User: The target is the cobalt-zinc-cadmium resistance protein CzcD from Luteococcus.

Target sequence: MTTELPLANQSGGCGCGHEHEIEVPTLVAGQIPHAVRHGAIIGALGQLPSGGRMDLVAPHVPTPLLDQIEQLFPGVYSTQVIDPTPQAYRIRFTKA

Starting nanobody, numbered sequentially along the chain: EVQLVESGGGLVQAGGSLRLSCVASGILGMDSEMAWYRQPPGNERDWVATIRKKYKWYADSVKGRFTVSRDNAKNTLYLQMNSLEPEDTATYYCWDHDRKIWGQGTLVTVSS

Modelled complex:
């Protein structure tokens, strides 16, 4: 490699079109051991900058997790479902 | 055994409103994960909205115009459809995610 990797990857001016080549970080809930699942997801959300996004893939709406996030951080995260099927949700969190 | 029965479909002019109902029989409504899907004529079934407890999500094409809600005492899921467009013409289906059960559908036709 040359000594430098593109952070915004070539084209996106961050903070303007909001369309970057950078992929949204994605966690798959079923791949996280149950005992640490909520903590791992919440910890990852906490690392996001303001305006940052993270996706969570889950087989159903994870209401216990969503309840916990709203209790801990009221009004900080919003959610959108991306490409849902009857069997799977991709839930996009956006940090205010 | 649970069955889902949709109702409230019909013919409406563009810009109009309809309210769809989905009644679950044989089981008391709870915090089950419920959704609305629609199938336009000659097309695949598309997701419209999902509700579980207080959490609601909408397809981009209906966001701001449609509202999903439920009445747990009546085991009924609702879809309030406002500012209807001809592209909303479809058979609308209720989906119980927990039980993997579809309703039979109710036809909505939006005329120009």
């Amino acid at each position: 490699m040359t000594t430098e990797l593109p952070l915004a990857n070539q084209s996106g001016g961050c903070g303007c079109g909001h369309e970057h080549e950078i992929e949204v970080p994605t966690l798959v809930a079923g791949q996280i051991p149950h005992a640490v699942r909520h903590g791992a997801i919440i910890g990852a959300l906490g690392q996001l900058p303001s305006g940052g996004r993270m996706d969570l893939v889950a087989p159903h709406v994870p209401t216990p997790l969503l309840d916990q996030i709203e209790q801990l951080f009221p009004g900080v995260y919003s959610t959108q479902v991306i490409d849902p099927t009857p069997q799977a949700y991709r839930i996009r969190f956006t940090k205010a | 055994e649970v069955q889902l029965v949709e109702s409230g479909g019909g013919l409406v002019q563009a810009g109009g409103s309809l309210r769809l109902s989905c009644v679950a029989s044989g089981i008391l409504g709870m915090d089950s994960e419920m959704a609305w899907y629609r199938q336009p004529p000659g097309n695949e079934r598309d997701w419209v909205a999902t509700i579980r407890k207080k959490y609601k999500w909408y397809a981009d094409s209906v966001k701001g115009r449609f509202t999903v809600s439920r009445d747990n005492a009546k085991n009924t899921l609702y879809l309030q459809m406002n500012s209807l467009e001809p592209e909303d013409t479809a058979t609308y289906y209720c989906w119980d995610h927990d039980r993997k059960i579809w309703g039979q559908g109710t036809l909505v036709t939006v005329s120009s």

Advisor: All structures and changes in binding here are computed, not measured.

User: Can a Y55A variant out-bind the starting nanobody?

Advisor: No, it is predicted to fall far short. The binder's Tyr55, in CDR2, lies against the target's helical Thr63, Leu66 and Asp67, hydrogen-bonding to Asp67 and the helix backbone. Alanine yields no reliable pose, plausibly because a methyl group cannot replace that reach or bonding.

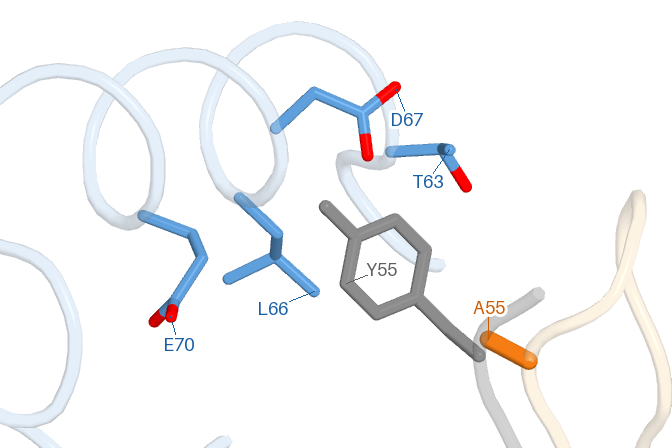
Y55A beside the target's Thr63, Leu66 and Asp67, with the old side chain gray, the new one orange and target residues blue. These views use one predicted model apiece and draw its polar contacts as dashes; only those that persist from model to model count as bonds in the text.

User: Would Y55D strengthen the binder's grip?

Advisor: No, the predicted grip weakens sharply. Tyrosine's helix contacts give way to an uncertain pose. Aspartate is short and would bring a negative charge near the target's Asp67, so repulsion may contribute.

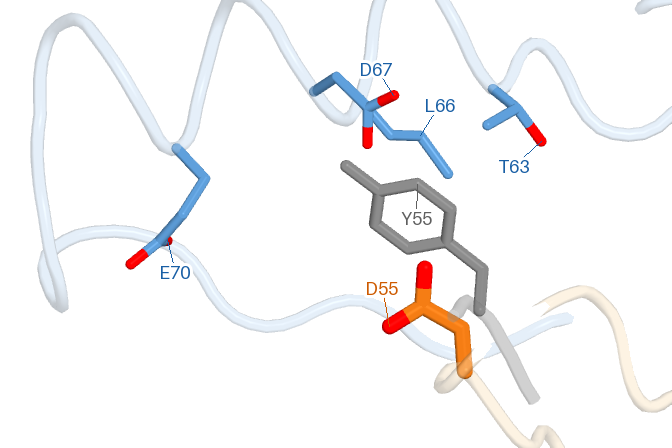
Y55D near the target's Thr63, Leu66, Asp67 and Glu70.

User: Say we engineer in Y55R. Gain, loss or no real change?

Advisor: A predicted loss, though milder. Arginine could in principle pair with the target's Asp67, but no dependable pose emerges to show what replaces tyrosine's contacts.

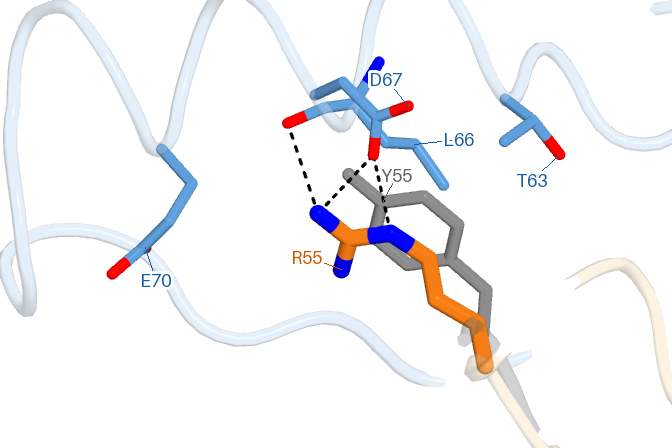
Y55R near the target's Thr63, Leu66, Asp67 and Glu70.

User: Does Y58W do anything to binding at all?

Advisor: Not really, it is predicted to be neutral. Neither ring at this CDR2 position keeps steady contact with the target, so the extra bulk probably has nothing to engage.

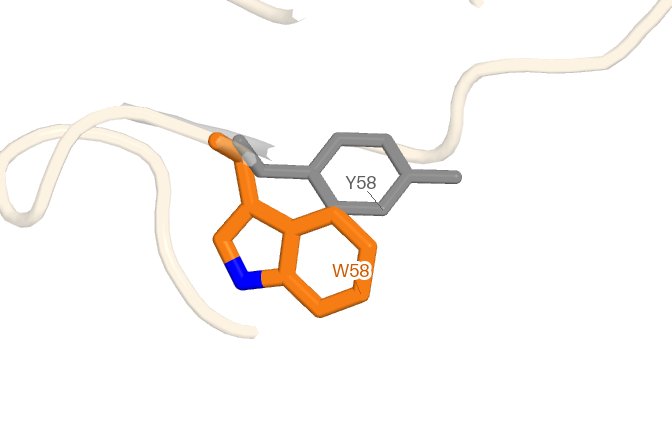
Y58W, with no target residue close enough to draw.

User: Suppose E33R is introduced. What happens to binding?

Advisor: It is expected to weaken greatly. The binder's Glu33, in CDR1, sits against the target's His60, Val61 and Tyr89, hydrogen-bonding to Tyr89 and the Val61 backbone. Arginine leaves the pose unresolved, perhaps because it swaps a hydrogen-bond acceptor for a longer, positive donor.

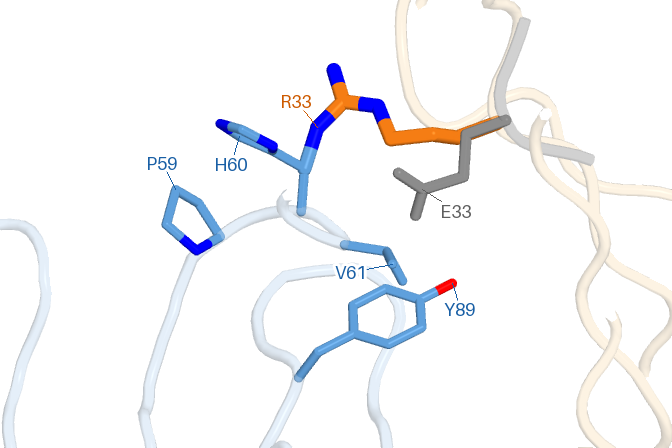
E33R beside the target's Pro59, His60, Val61 and Tyr89.

User: Can Y55H out-bind the baseline?

Advisor: No, it falls short in the prediction, again without a trustworthy pose. Histidine keeps a ring but may be too short to reproduce tyrosine's bonds to the target helix.

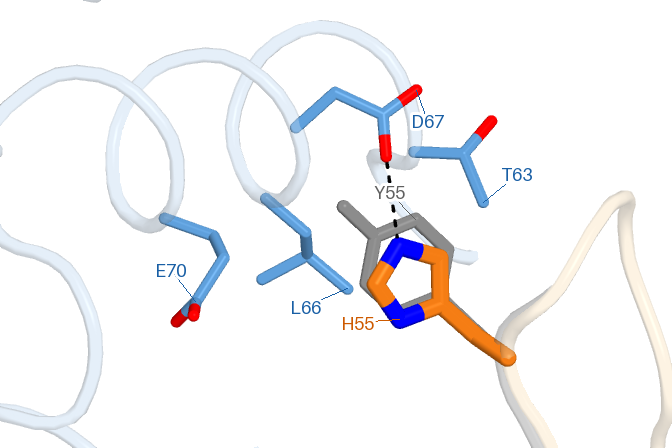
Y55H near the target's Thr63, Leu66, Asp67 and Glu70.

User: Would E33Y tighten the grip?

Advisor: No, the modelled grip loosens. Tyrosine keeps the bond to the target's Val61 backbone, adds one to His60 and reaches Thr63, but gives up Tyr89. The binder's Arg52 also loses Val61, and its Lys53 loses Thr63. The ring seems to make contacts at its neighbors' expense.

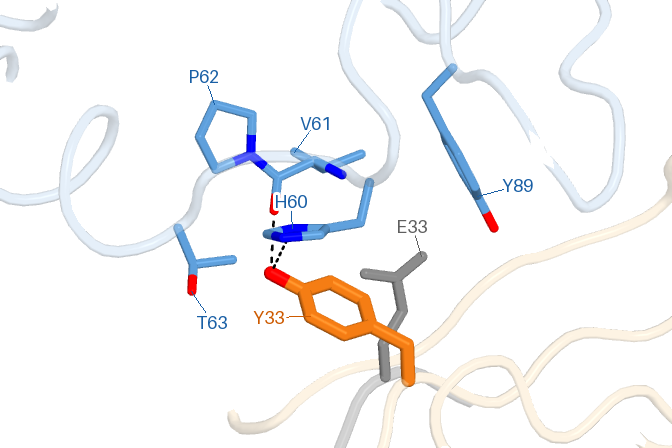
E33Y beside the target's His60, Val61, Thr63 and Tyr89.

User: With T50I, is it gain, loss or no real change?

Advisor: A predicted gain. The binder's Thr50, in CDR2, touches and hydrogen-bonds to the target's Tyr89. Isoleucine gives up the bond but packs against both Tyr89 and Pro84, suggesting that nonpolar contact with these two rings is worth more. T50I joins the baseline.

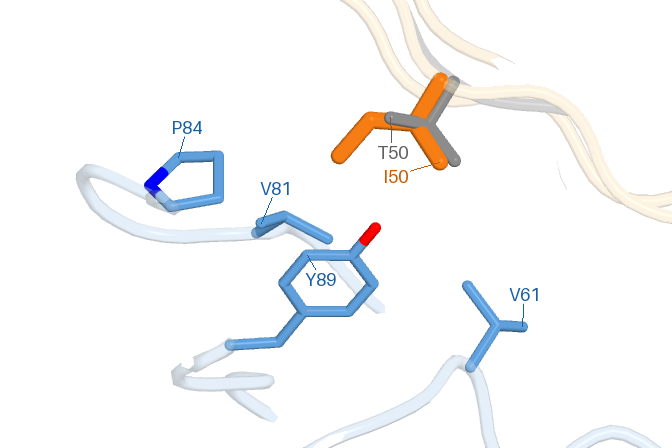
T50I among the target's Val61, Val81, Pro84 and Tyr89.

User: Does R52A affect binding?

Advisor: Yes, it strengthens predicted binding. The binder's Arg52, in CDR2, touches the target's Val61 and Thr63 and bonds to the Val61 backbone, whereas alanine only rests against Val61. The contacts don't explain the gain, though holding a long, charged side chain in place may cost more than it returns. R52A is carried forward.

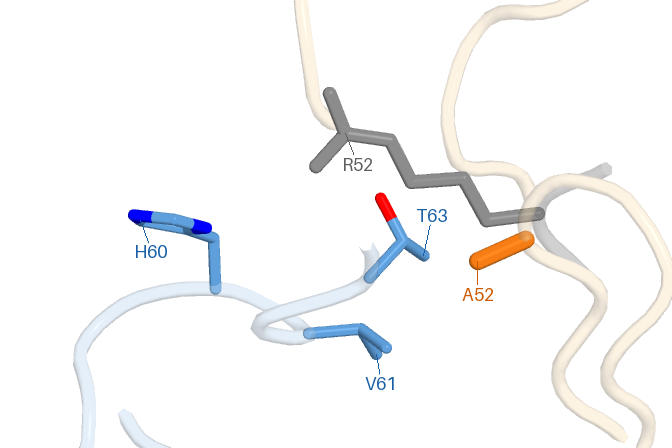
R52A beside the target's His60, Val61 and Thr63.

User: What happens if K100I is introduced?

Advisor: Little change is expected. The binder's Lys100, in CDR3, only grazes the target's Pro86, and isoleucine makes no lasting contact, so little seems at stake.

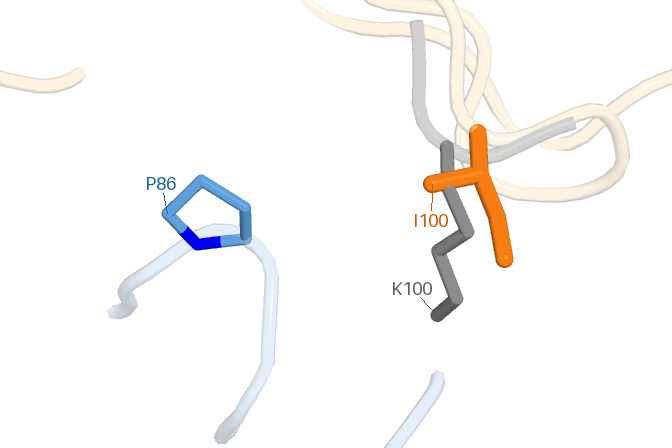
K100I near the target's Pro86.

User: Can H97S outdo the baseline?

Advisor: No, the prediction is a tie. The binder's His97, in CDR3, bonds to the target's backbone at Pro59 and Pro86 and leans on His60 and Tyr89. Serine merely brushes His60, Pro86 and Tyr89. The contacts leave the tie unexplained, and His97 stays.

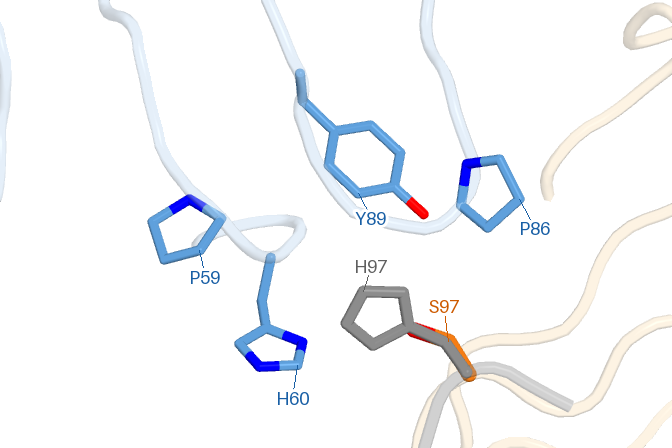
H97S beside the target's Pro59, His60, Pro86 and Tyr89.

User: Would I50K strengthen the hold on the target?

Advisor: No, it is predicted to weaken it severely. Lysine touches the target's Val61 and Tyr89, and both it and the binder's His97 gain bonds to Tyr89. But isoleucine's contact with Pro84 disappears, and burying a charge among these largely nonpolar residues is probably costly.

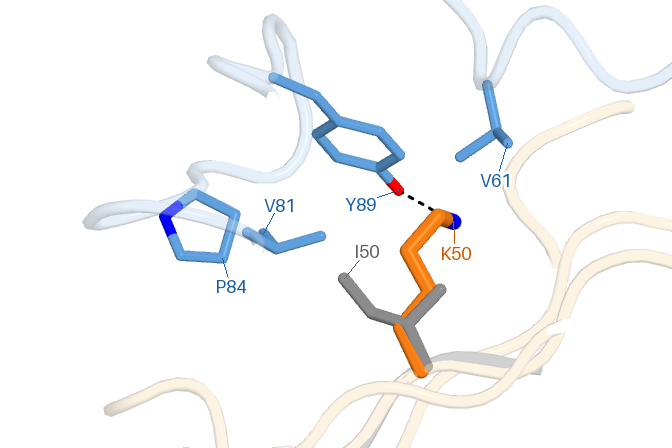
I50K among the target's Val61, Val81, Pro84 and Tyr89.

User: Say we put in A52H. Gain, loss or neither?

Advisor: No real change is predicted. Histidine trades alanine's contact with the target's Val61 for packing and a hydrogen bond at Thr63, while the binder's Lys53 loses its salt bridge to Asp67. These may cancel, and evidently a ring can fit here. Ala52 stays.

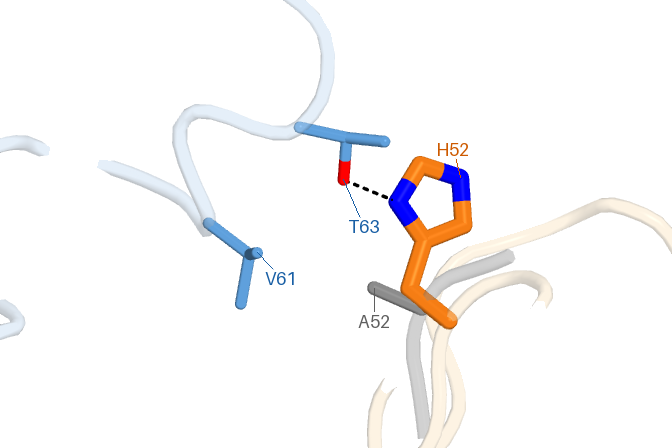
A52H beside the target's Val61 and Thr63.

User: Does I50R make any difference?

Advisor: Yes, it greatly weakens computed binding. Arginine touches and bonds to the target's Tyr89 but loses Pro84, and the binder's Tyr55 stops packing against Asp67. As with lysine, a hydrogen bond apparently cannot pay for a long, charged group here.

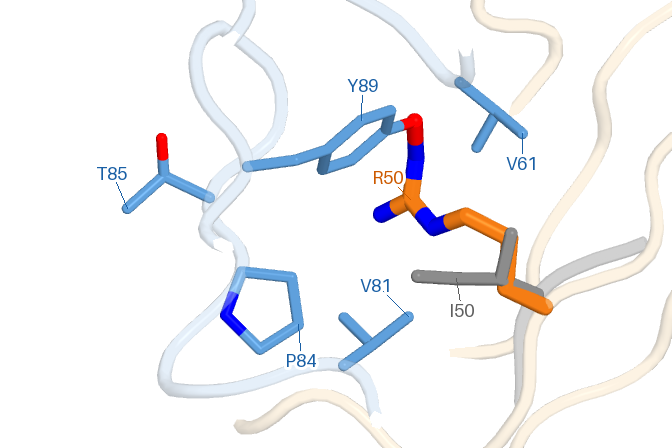
I50R among the target's Val61, Val81, Pro84 and Tyr89.

User: Suppose we introduce W57Y. What happens?

Advisor: Binding is predicted to improve. The binder's Trp57, in CDR2, covers the target's Val61, Leu66, Gln80 and Val81 and bonds to Thr79. Tyrosine keeps all this except Leu66 and also packs against Thr79.

Elsewhere, the binder's His97 trades its backbone bond to Pro86 for packing there and a bond to Tyr89, and Lys53 loses its salt bridge to Asp67. The smaller ring may sit better along the target's strand, though these shifts blur the cause. W57Y enters the baseline.

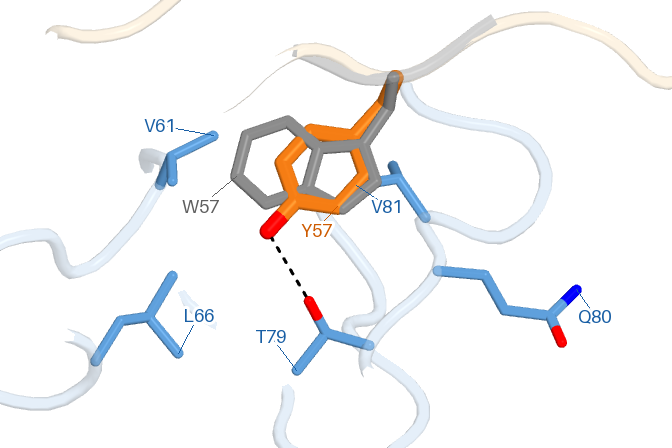
W57Y beside the target's Val61, Leu66, Thr79, Gln80 and Val81.

User: Can I50F beat the baseline?

Advisor: No, it falls far behind in the prediction. Phenylalanine keeps the target's Tyr89 but loses Pro84, and the binder's Tyr57 comes away from Val61, although His97 regains its bond to the Pro86 backbone. Being nonpolar is apparently not enough, and the rigid ring may be too bulky.

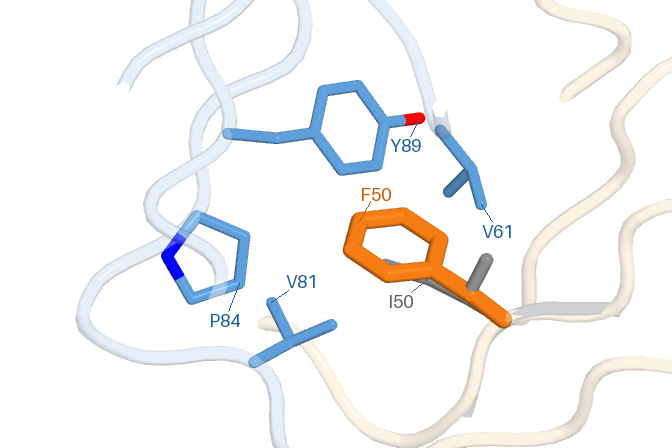
I50F among the target's Val61, Val81, Pro84 and Tyr89.

User: Would Y55R strengthen the grip on the current baseline?

Advisor: No, predicted binding stays roughly where it is. Arginine gives up tyrosine's contact with the target's Thr63, but packs against Leu66, bonds to its backbone and forms a salt bridge with Asp67. The binder's Glu33 loses His60. This mutation is a loss in the starting nanobody, so the intervening changes may together steady the interface enough to tolerate it. Tyr55 stays.

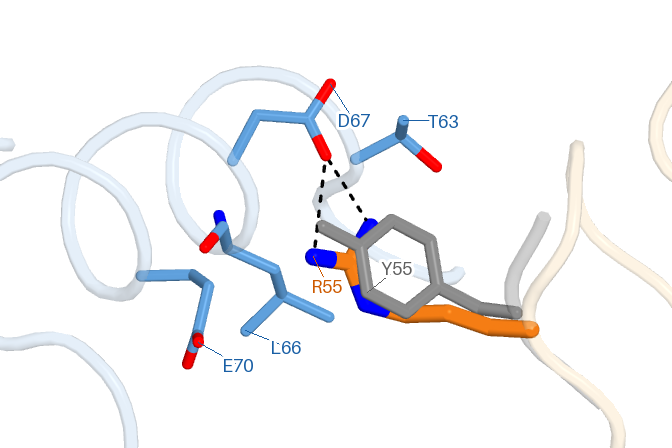
Y55R near the target's Thr63, Leu66, Asp67 and Glu70.

User: Which design comes out best overall?

Advisor: The one carrying T50I, R52A and W57Y, which is predicted to bind far better than the start, with a confidently modelled interface.

Its sequence: EVQLVESGGGLVQAGGSLRLSCVASGILGMDSEMAWYRQPPGNERDWVAIIAKKYKYYADSVKGRFTVSRDNAKNTLYLQMNSLEPEDTATYYCWDHDRKIWGQGTLVTVSS

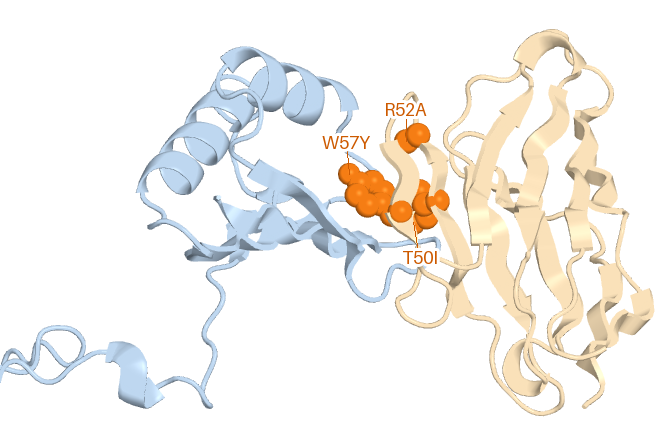
The final complex, with the target pale blue, the binder pale orange and the side chains that differ from the start as orange spheres.

User: What does this target want from a binder?

Advisor: The predictions favor an interface built around CDR2. Binder position 50 does best with isoleucine, a medium-sized nonpolar side chain spanning the target's Pro84 and Tyr89. Position 57 prefers tyrosine to tryptophan along Thr79 to Val81. Position 55 needs to reach and bond with the helix at Leu66 and Asp67, as tyrosine does and as arginine can in the improved design. Position 52 accepts alanine or histidine, and CDR1 favors Glu33, bonding to the target's Val61 backbone and Tyr89.

The binder's Tyr37, Trp47, Trp95 and Trp102 supply aromatic packing against the target's Pro84 and Pro86, though their contribution is untested. The mutations at 58, 97 and 100 make little predicted difference.

The predictions argue against positive charge or a bulky ring at 50, shorter side chains at 55, arginine at 52, and arginine or tyrosine at 33.